# Changing a minibinder against the ribonuclease P protein

The target was the protein component of ribonuclease P from Actinomycetota, part of the enzyme that trims precursor tRNAs.

Target sequence: MPVKPRTRAGSGRTLIGSSDISRVLREGSRRTGRVLVVYAFPSGRTTRAGYASPRSIGGAVARNRVRRLMREAWRAVQGSVREGFDVMIVGRPEVRGASLDEVATDLERLLEEAGVTA

Starting binder, 92 residues: SAIAFDPGDGRPLSPRGQDQLFAMVAVDMVQNAPRLRSREELIRFVRGYAEATRDPEVRRLLEEMVEQLESGAASVDEIRERLVRVAEEQQR

Folding the sequences together gives this model.
């Protein structure tokens, strides 16, 4: 029998608790990029990510697309993400026309600036 | 104004701005996180919001929602709709 399969627990690690989200937004570092804002708090636990797409981005279809882009961008950078953080990723209005590459590039830079990536 | 719950200008948020930012996130989470369709998960979420907000009237409304969810006096969908309205009002 093979050794147990490797899993990326990060995709199942969604930041959803309102107390934890509030702490990240109030006490976390805030880094603003071209299309995103990233809040990061050193929780000392398994790293989790949450996503928000404000109404200023547009209607429900646009906001759903933006949430998908942010989740995909997070997956693309997870290999370099350190453990021990709660992260909130918030779309700016400028994210509305952005490609995945633009979102991922902005996210990677902001995470590096926040010390979340090695 | 929209600037008060800022993602994007880099300045520190006031306590009111922090409440507005959290309220914006809460609306998005309630509308789009499947786990918050669970009564138990919604109770935890609303309780945490009540603890986080600096607005005593909003806190009172949220605590009432927790009581209604716990007693079964209101459905999950009814509370989700009320929560969105309260949080949208808090963003103004």

The site combined hydrophobic target residues, including I16, I21, L25 and M88, with the arginines R26, R30 and R67. The binder laid its first helix across this surface. All structures and changes in binding described here came from computation, not experiment. Each variant was compared with the baseline, the best design up to that point.

## 1. Positions 13 and 22

L to K at position 13 with F to R at position 22 was predicted to impair binding, so the baseline stayed. The binder's F22, in the first helix, had rested against target S18, I21, S22 and L25; arginine kept only a hydrogen bond to S22. Position 13 lost its faint contact with target R30, and the binder shifted. Losing the aromatic packing probably hurt, although neither change was tested alone.

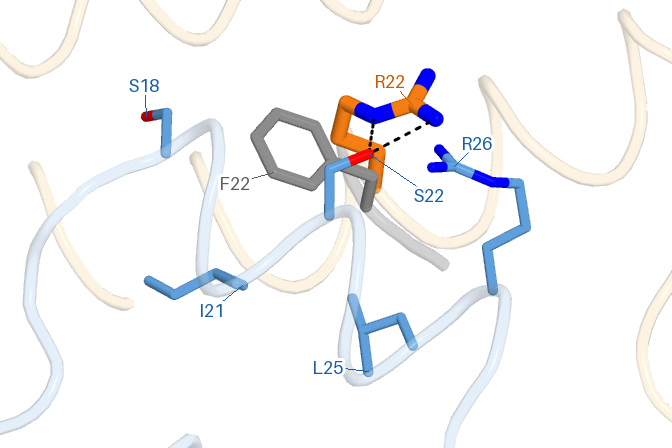
F to R at position 22, with the old side chain gray, the new one orange, and target S18, I21, S22, L25 and R26 blue. The close-ups each come from a single predicted structure, whose polar contacts are dashed; the description keeps to bonds found in a majority of the models.

## 2. Position 3

I to A at position 3 came out ahead in the prediction and became the baseline. Neither residue at this loop position touched the target consistently, so the contacts did not explain the gain.

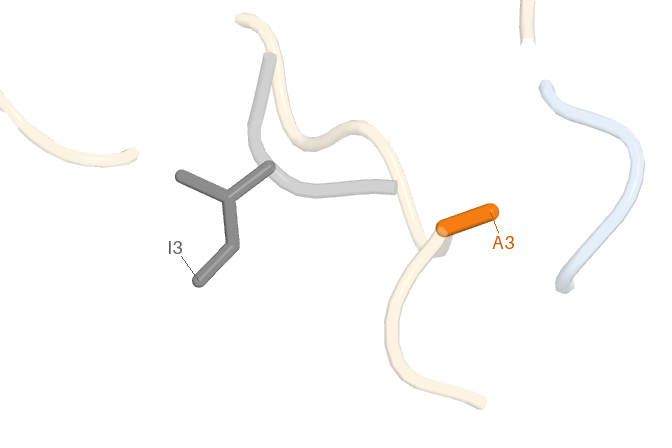
I to A at position 3, with the old binder overlaid on the new pose.

## 3. Positions 29 and 35

M to H at position 29 with R to H at position 35 fell behind in the prediction and was dropped. The binder's M29, in the first helix, had packed against target I21, whereas histidine only grazed L15, I16 and I21. Binder F22 also lost target L25, while position 35 held no steady contact either way. A polar ring may have suited this hydrophobic patch less than flexible methionine.

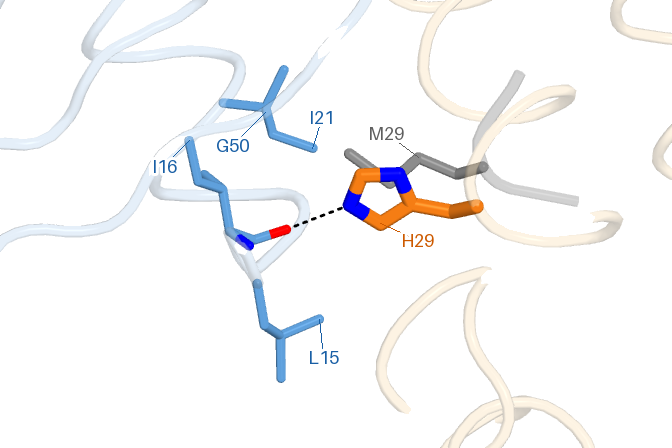
M to H at position 29, near target L15, I16, I21 and G50.

## 4. Position 63

E to Y at position 63 left predicted binding essentially unchanged and was not kept. Both residues, in the third helix, stayed off the target. Binder P7 gained contact with target V90, without evident benefit.

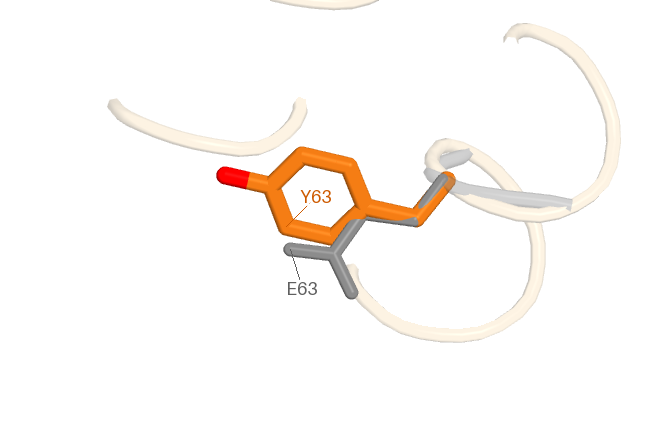
E to Y at position 63, with no target residue close enough to draw.

## 5. Positions 29 and 33

M to H at position 29 with A to S at position 33 was predicted to impair binding severely and was discarded. The model could not place this variant reliably. In the baseline, binder M29 had met target I21, while A33 had no steady contact, making position 29 a plausible but unproven cause.

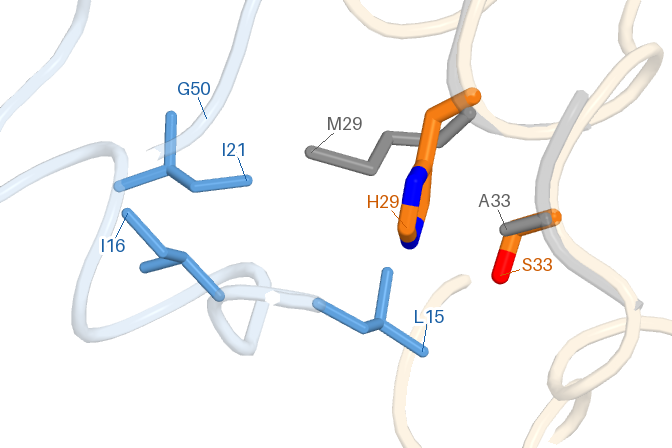
M to H at position 29 and A to S at position 33, overlaid on the baseline pose near target L15, I16, I21 and G50.

## 6. Position 38

S to N at position 38 came out behind in the prediction, leaving the baseline in place. This loop position made no lasting target contact with either residue, so the interface offered no explanation.

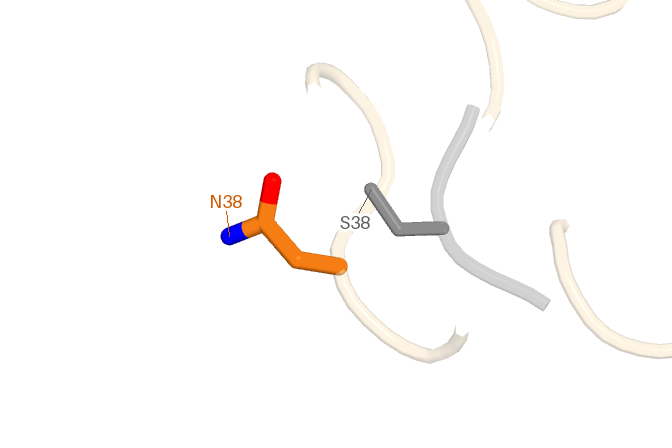
S to N at position 38, with no target residue in view.

## 7. Positions 6 and 29

The prediction put D to T at position 6 with M to H at position 29 behind the baseline, which stood. Threonine gave up binder D6's salt bridge to target R92 and contact with P93, but also its nearness to the like-charged E94. Histidine this time packed against target I21 and M88 and hydrogen-bonded to the L15 backbone. Even with these contacts, the pair did not match the baseline.

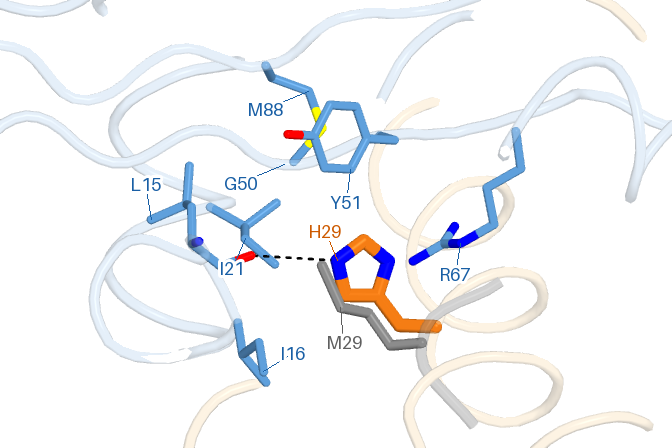
M to H at position 29, among target residues including L15, I16, I21 and M88.

## 8. Positions 22 and 36

F to N at position 22 with L to H at position 36 fell far behind in the prediction and was set aside. No dependable binding arrangement emerged. Small, polar asparagine probably could not replace the binder's phenylalanine against target I21 and L25. Binder L36 had no steady contact in this baseline, but its change may also have mattered.

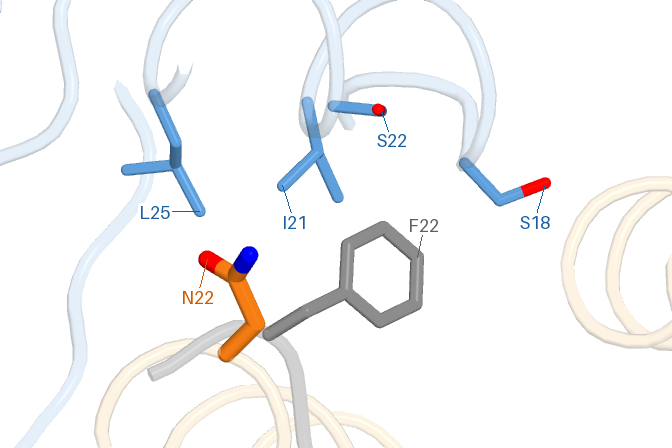
F to N at position 22, overlaid on the baseline pose beside target S18, I21, S22 and L25.

## 9. Position 11

R to K at position 11 was predicted to impair binding and was not adopted. The positive charge remained, as did this loop residue's backbone hydrogen bond with target R30, leaving the loss unexplained.

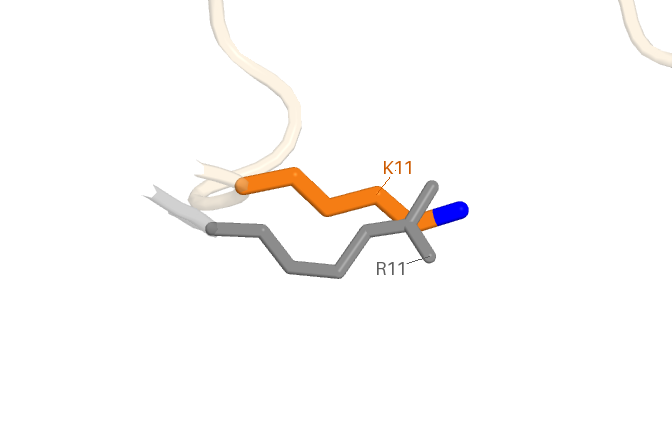
R to K at position 11, with no target residue close enough to draw.

## 10. Position 52

A to S at position 52 made no real difference in the prediction, so alanine stayed. Both residues, in the binder's second helix, formed a backbone hydrogen bond with target R26. The added hydroxyl apparently contributed little.

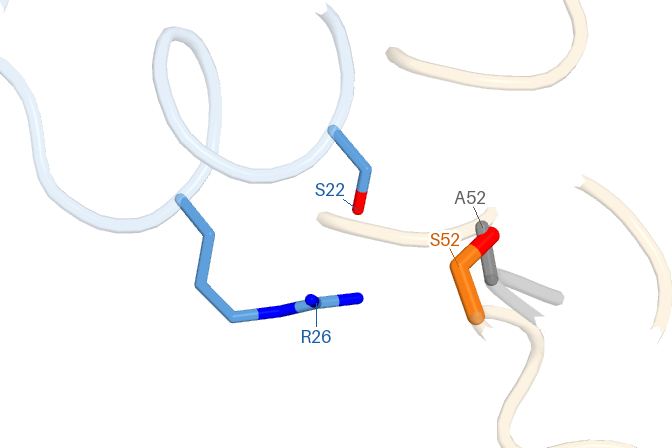
A to S at position 52, near target S22 and R26.

## 11. Position 36

L to R at position 36 was predicted to impair binding greatly and was rejected. Neither loop residue held a steady target contact, and binder D28 even gained one with target S53. The contacts did not explain the drop; leucine may have helped to shape the binder's loop.

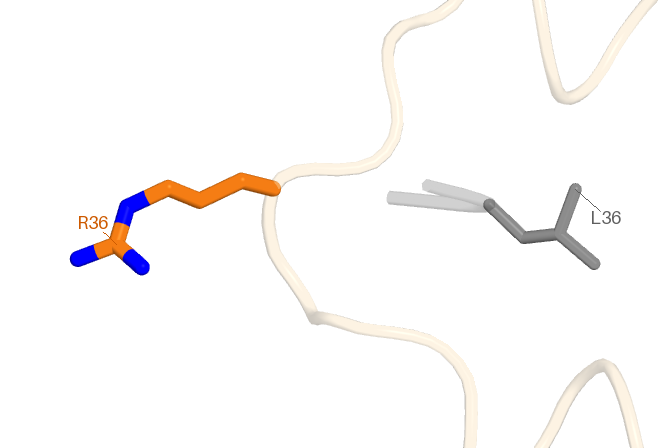
L to R at position 36, with the old binder overlaid on the new pose.

## 12. Positions 5 and 8

F to V at position 5 with G to A at position 8 came out behind in the prediction and was not kept. Both loop positions had only skimmed the target. Now valine packed against target R30 and alanine against P93, with backbone hydrogen bonds to Y39 and R92, respectively. However, the binder shifted, and its R11, L21 and F22 lost contact with target R30, Y39 and L25, respectively. The loop's gains seemingly did not repay those losses.

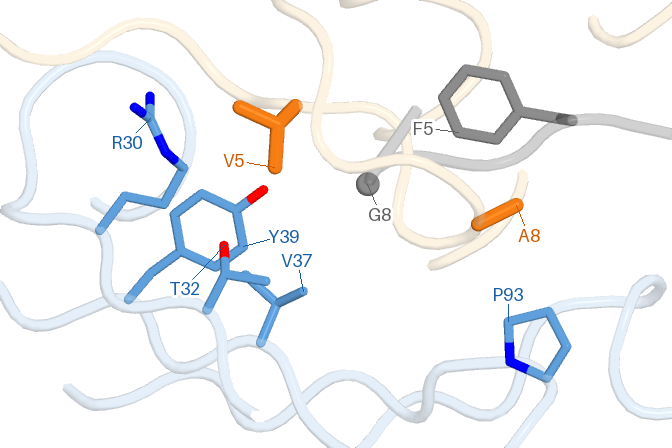
F to V at position 5 and G to A at position 8 near target R30, Y39 and P93, with the old binder overlaid on the new pose.

## 13. Positions 21 and 26

L to M at position 21 with A to V at position 26 was predicted to improve binding greatly and became the baseline. Both lay in the binder's first helix. Methionine kept leucine's contact with target L25 but reached V90 instead of Y39, perhaps because its unbranched chain fitted that hydrophobic surface better. Position 26 had no steady target contact before or after, though valine could have helped indirectly.

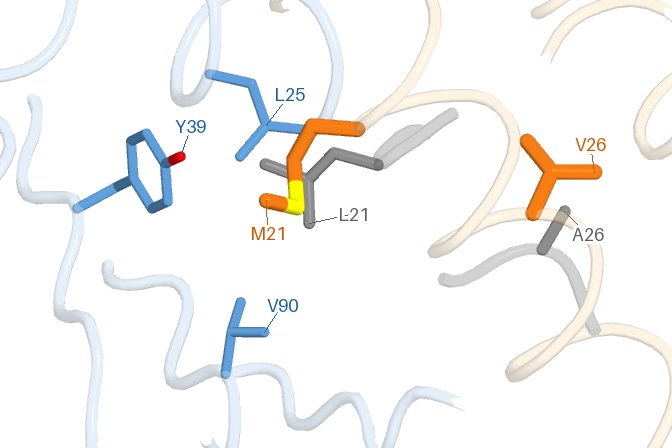
L to M at position 21 and A to V at position 26, with target L25, Y39 and V90.

## 14. Positions 6 and 51

D to T at position 6 with E to I at position 51 came out ahead in the prediction, and both were carried forward. Binder D6 now only brushed target R30, and threonine made no steady contact; nor did either residue at position 51, in the second helix. The contacts left the gain unexplained. Threonine had also appeared in variant 7, so its effect may have depended on context.

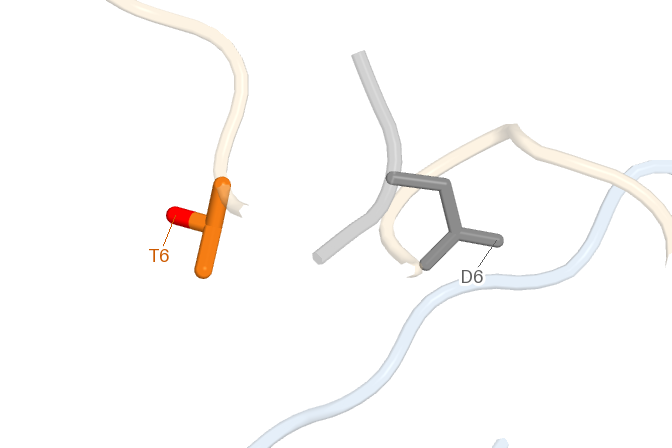
D to T at position 6, with the old binder overlaid on the new pose.

## 15. Positions 18 and 21

Q to R at position 18 with M to L at position 21 landed far behind in the prediction, and the baseline held. Binder Q18 had lain against target R26 and hydrogen-bonded to its backbone; arginine made only glancing contact, possibly through charge repulsion. Leucine traded target V90 for Y39 again. The binder shifted, losing its D19 salt bridge to target R26 and contacts with target A52 and S53. Either change could have been responsible.

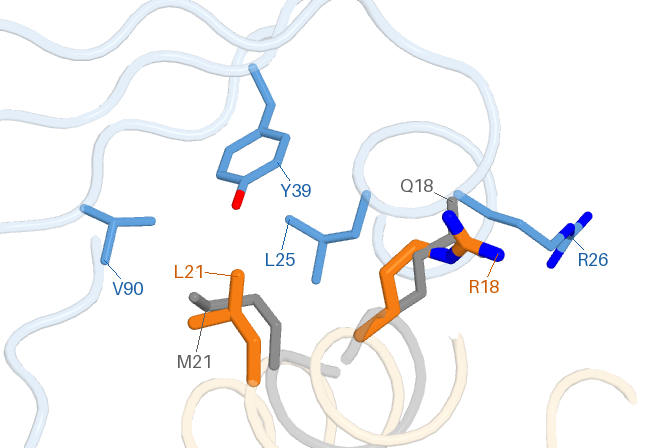
M to L at position 21 and Q to R at position 18, near target L25, R26, Y39 and V90.

## 16. Positions 24 and 36

M to N at position 24 with L to A at position 36 was predicted to impair binding sharply and was dropped. The variant's placement was too uncertain to interpret. In the baseline, binder M24 had covered target A52 and P54, and binder L36 had met target I16. Both changes shortened hydrophobic side chains, probably weakening that packing.

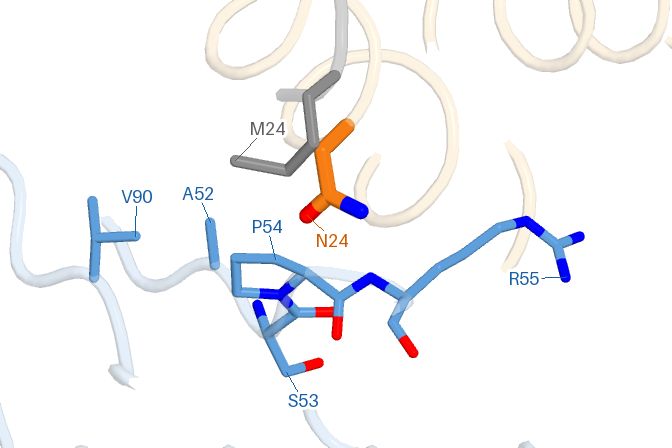
M to N at position 24, near target A52, S53, P54, R55 and V90.

## What this target wants from a binder

The best design was variant 14, which came out far ahead of the start in the prediction, with a confidently modelled interface. It differed from the start by carrying A3, T6, M21, V26 and I51.

Final sequence: SAAAFTPGDGRPLSPRGQDQMFAMVVVDMVQNAPRLRSREELIRFVRGYAIATRDPEVRRLLEEMVEQLESGAASVDEIRERLVRVAEEQQR

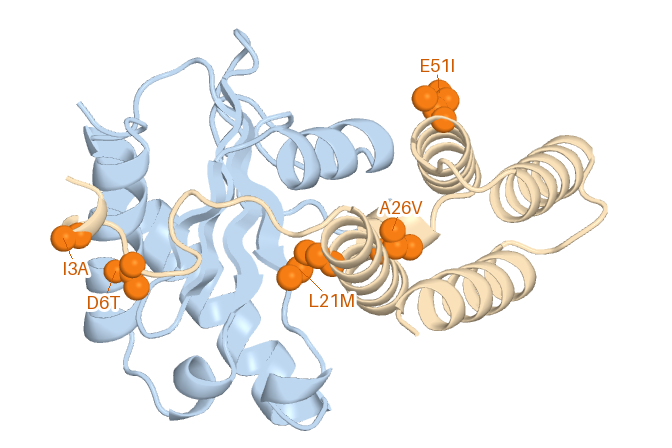
The final complex, with the target pale blue, the binder pale orange and changed side chains as orange spheres.

The predictions favored a hydrophobic face on the binder's first helix: M21 against target L25 and V90, aromatic F22 against I21 and L25, M24 against A52 and P54, and M29 against I16 and I21. Binder V25 completed this face, and L36 in the following loop met target I16.

Around it, acidic and neutral polar side chains met the target's arginines. Binder Q18 and D19 engaged R26, D28 and N32 engaged R67, and Q31 and E88 engaged R55. Of these, only position 18 was varied.

The predictions disfavored variants with polar or charged replacements at binder positions 22, 24 and 29, arginine at 18, or any tested replacement of L36. Most of that evidence came from paired changes, so individual effects remained uncertain. They also favored keeping R11 and S38, for reasons the contacts did not reveal.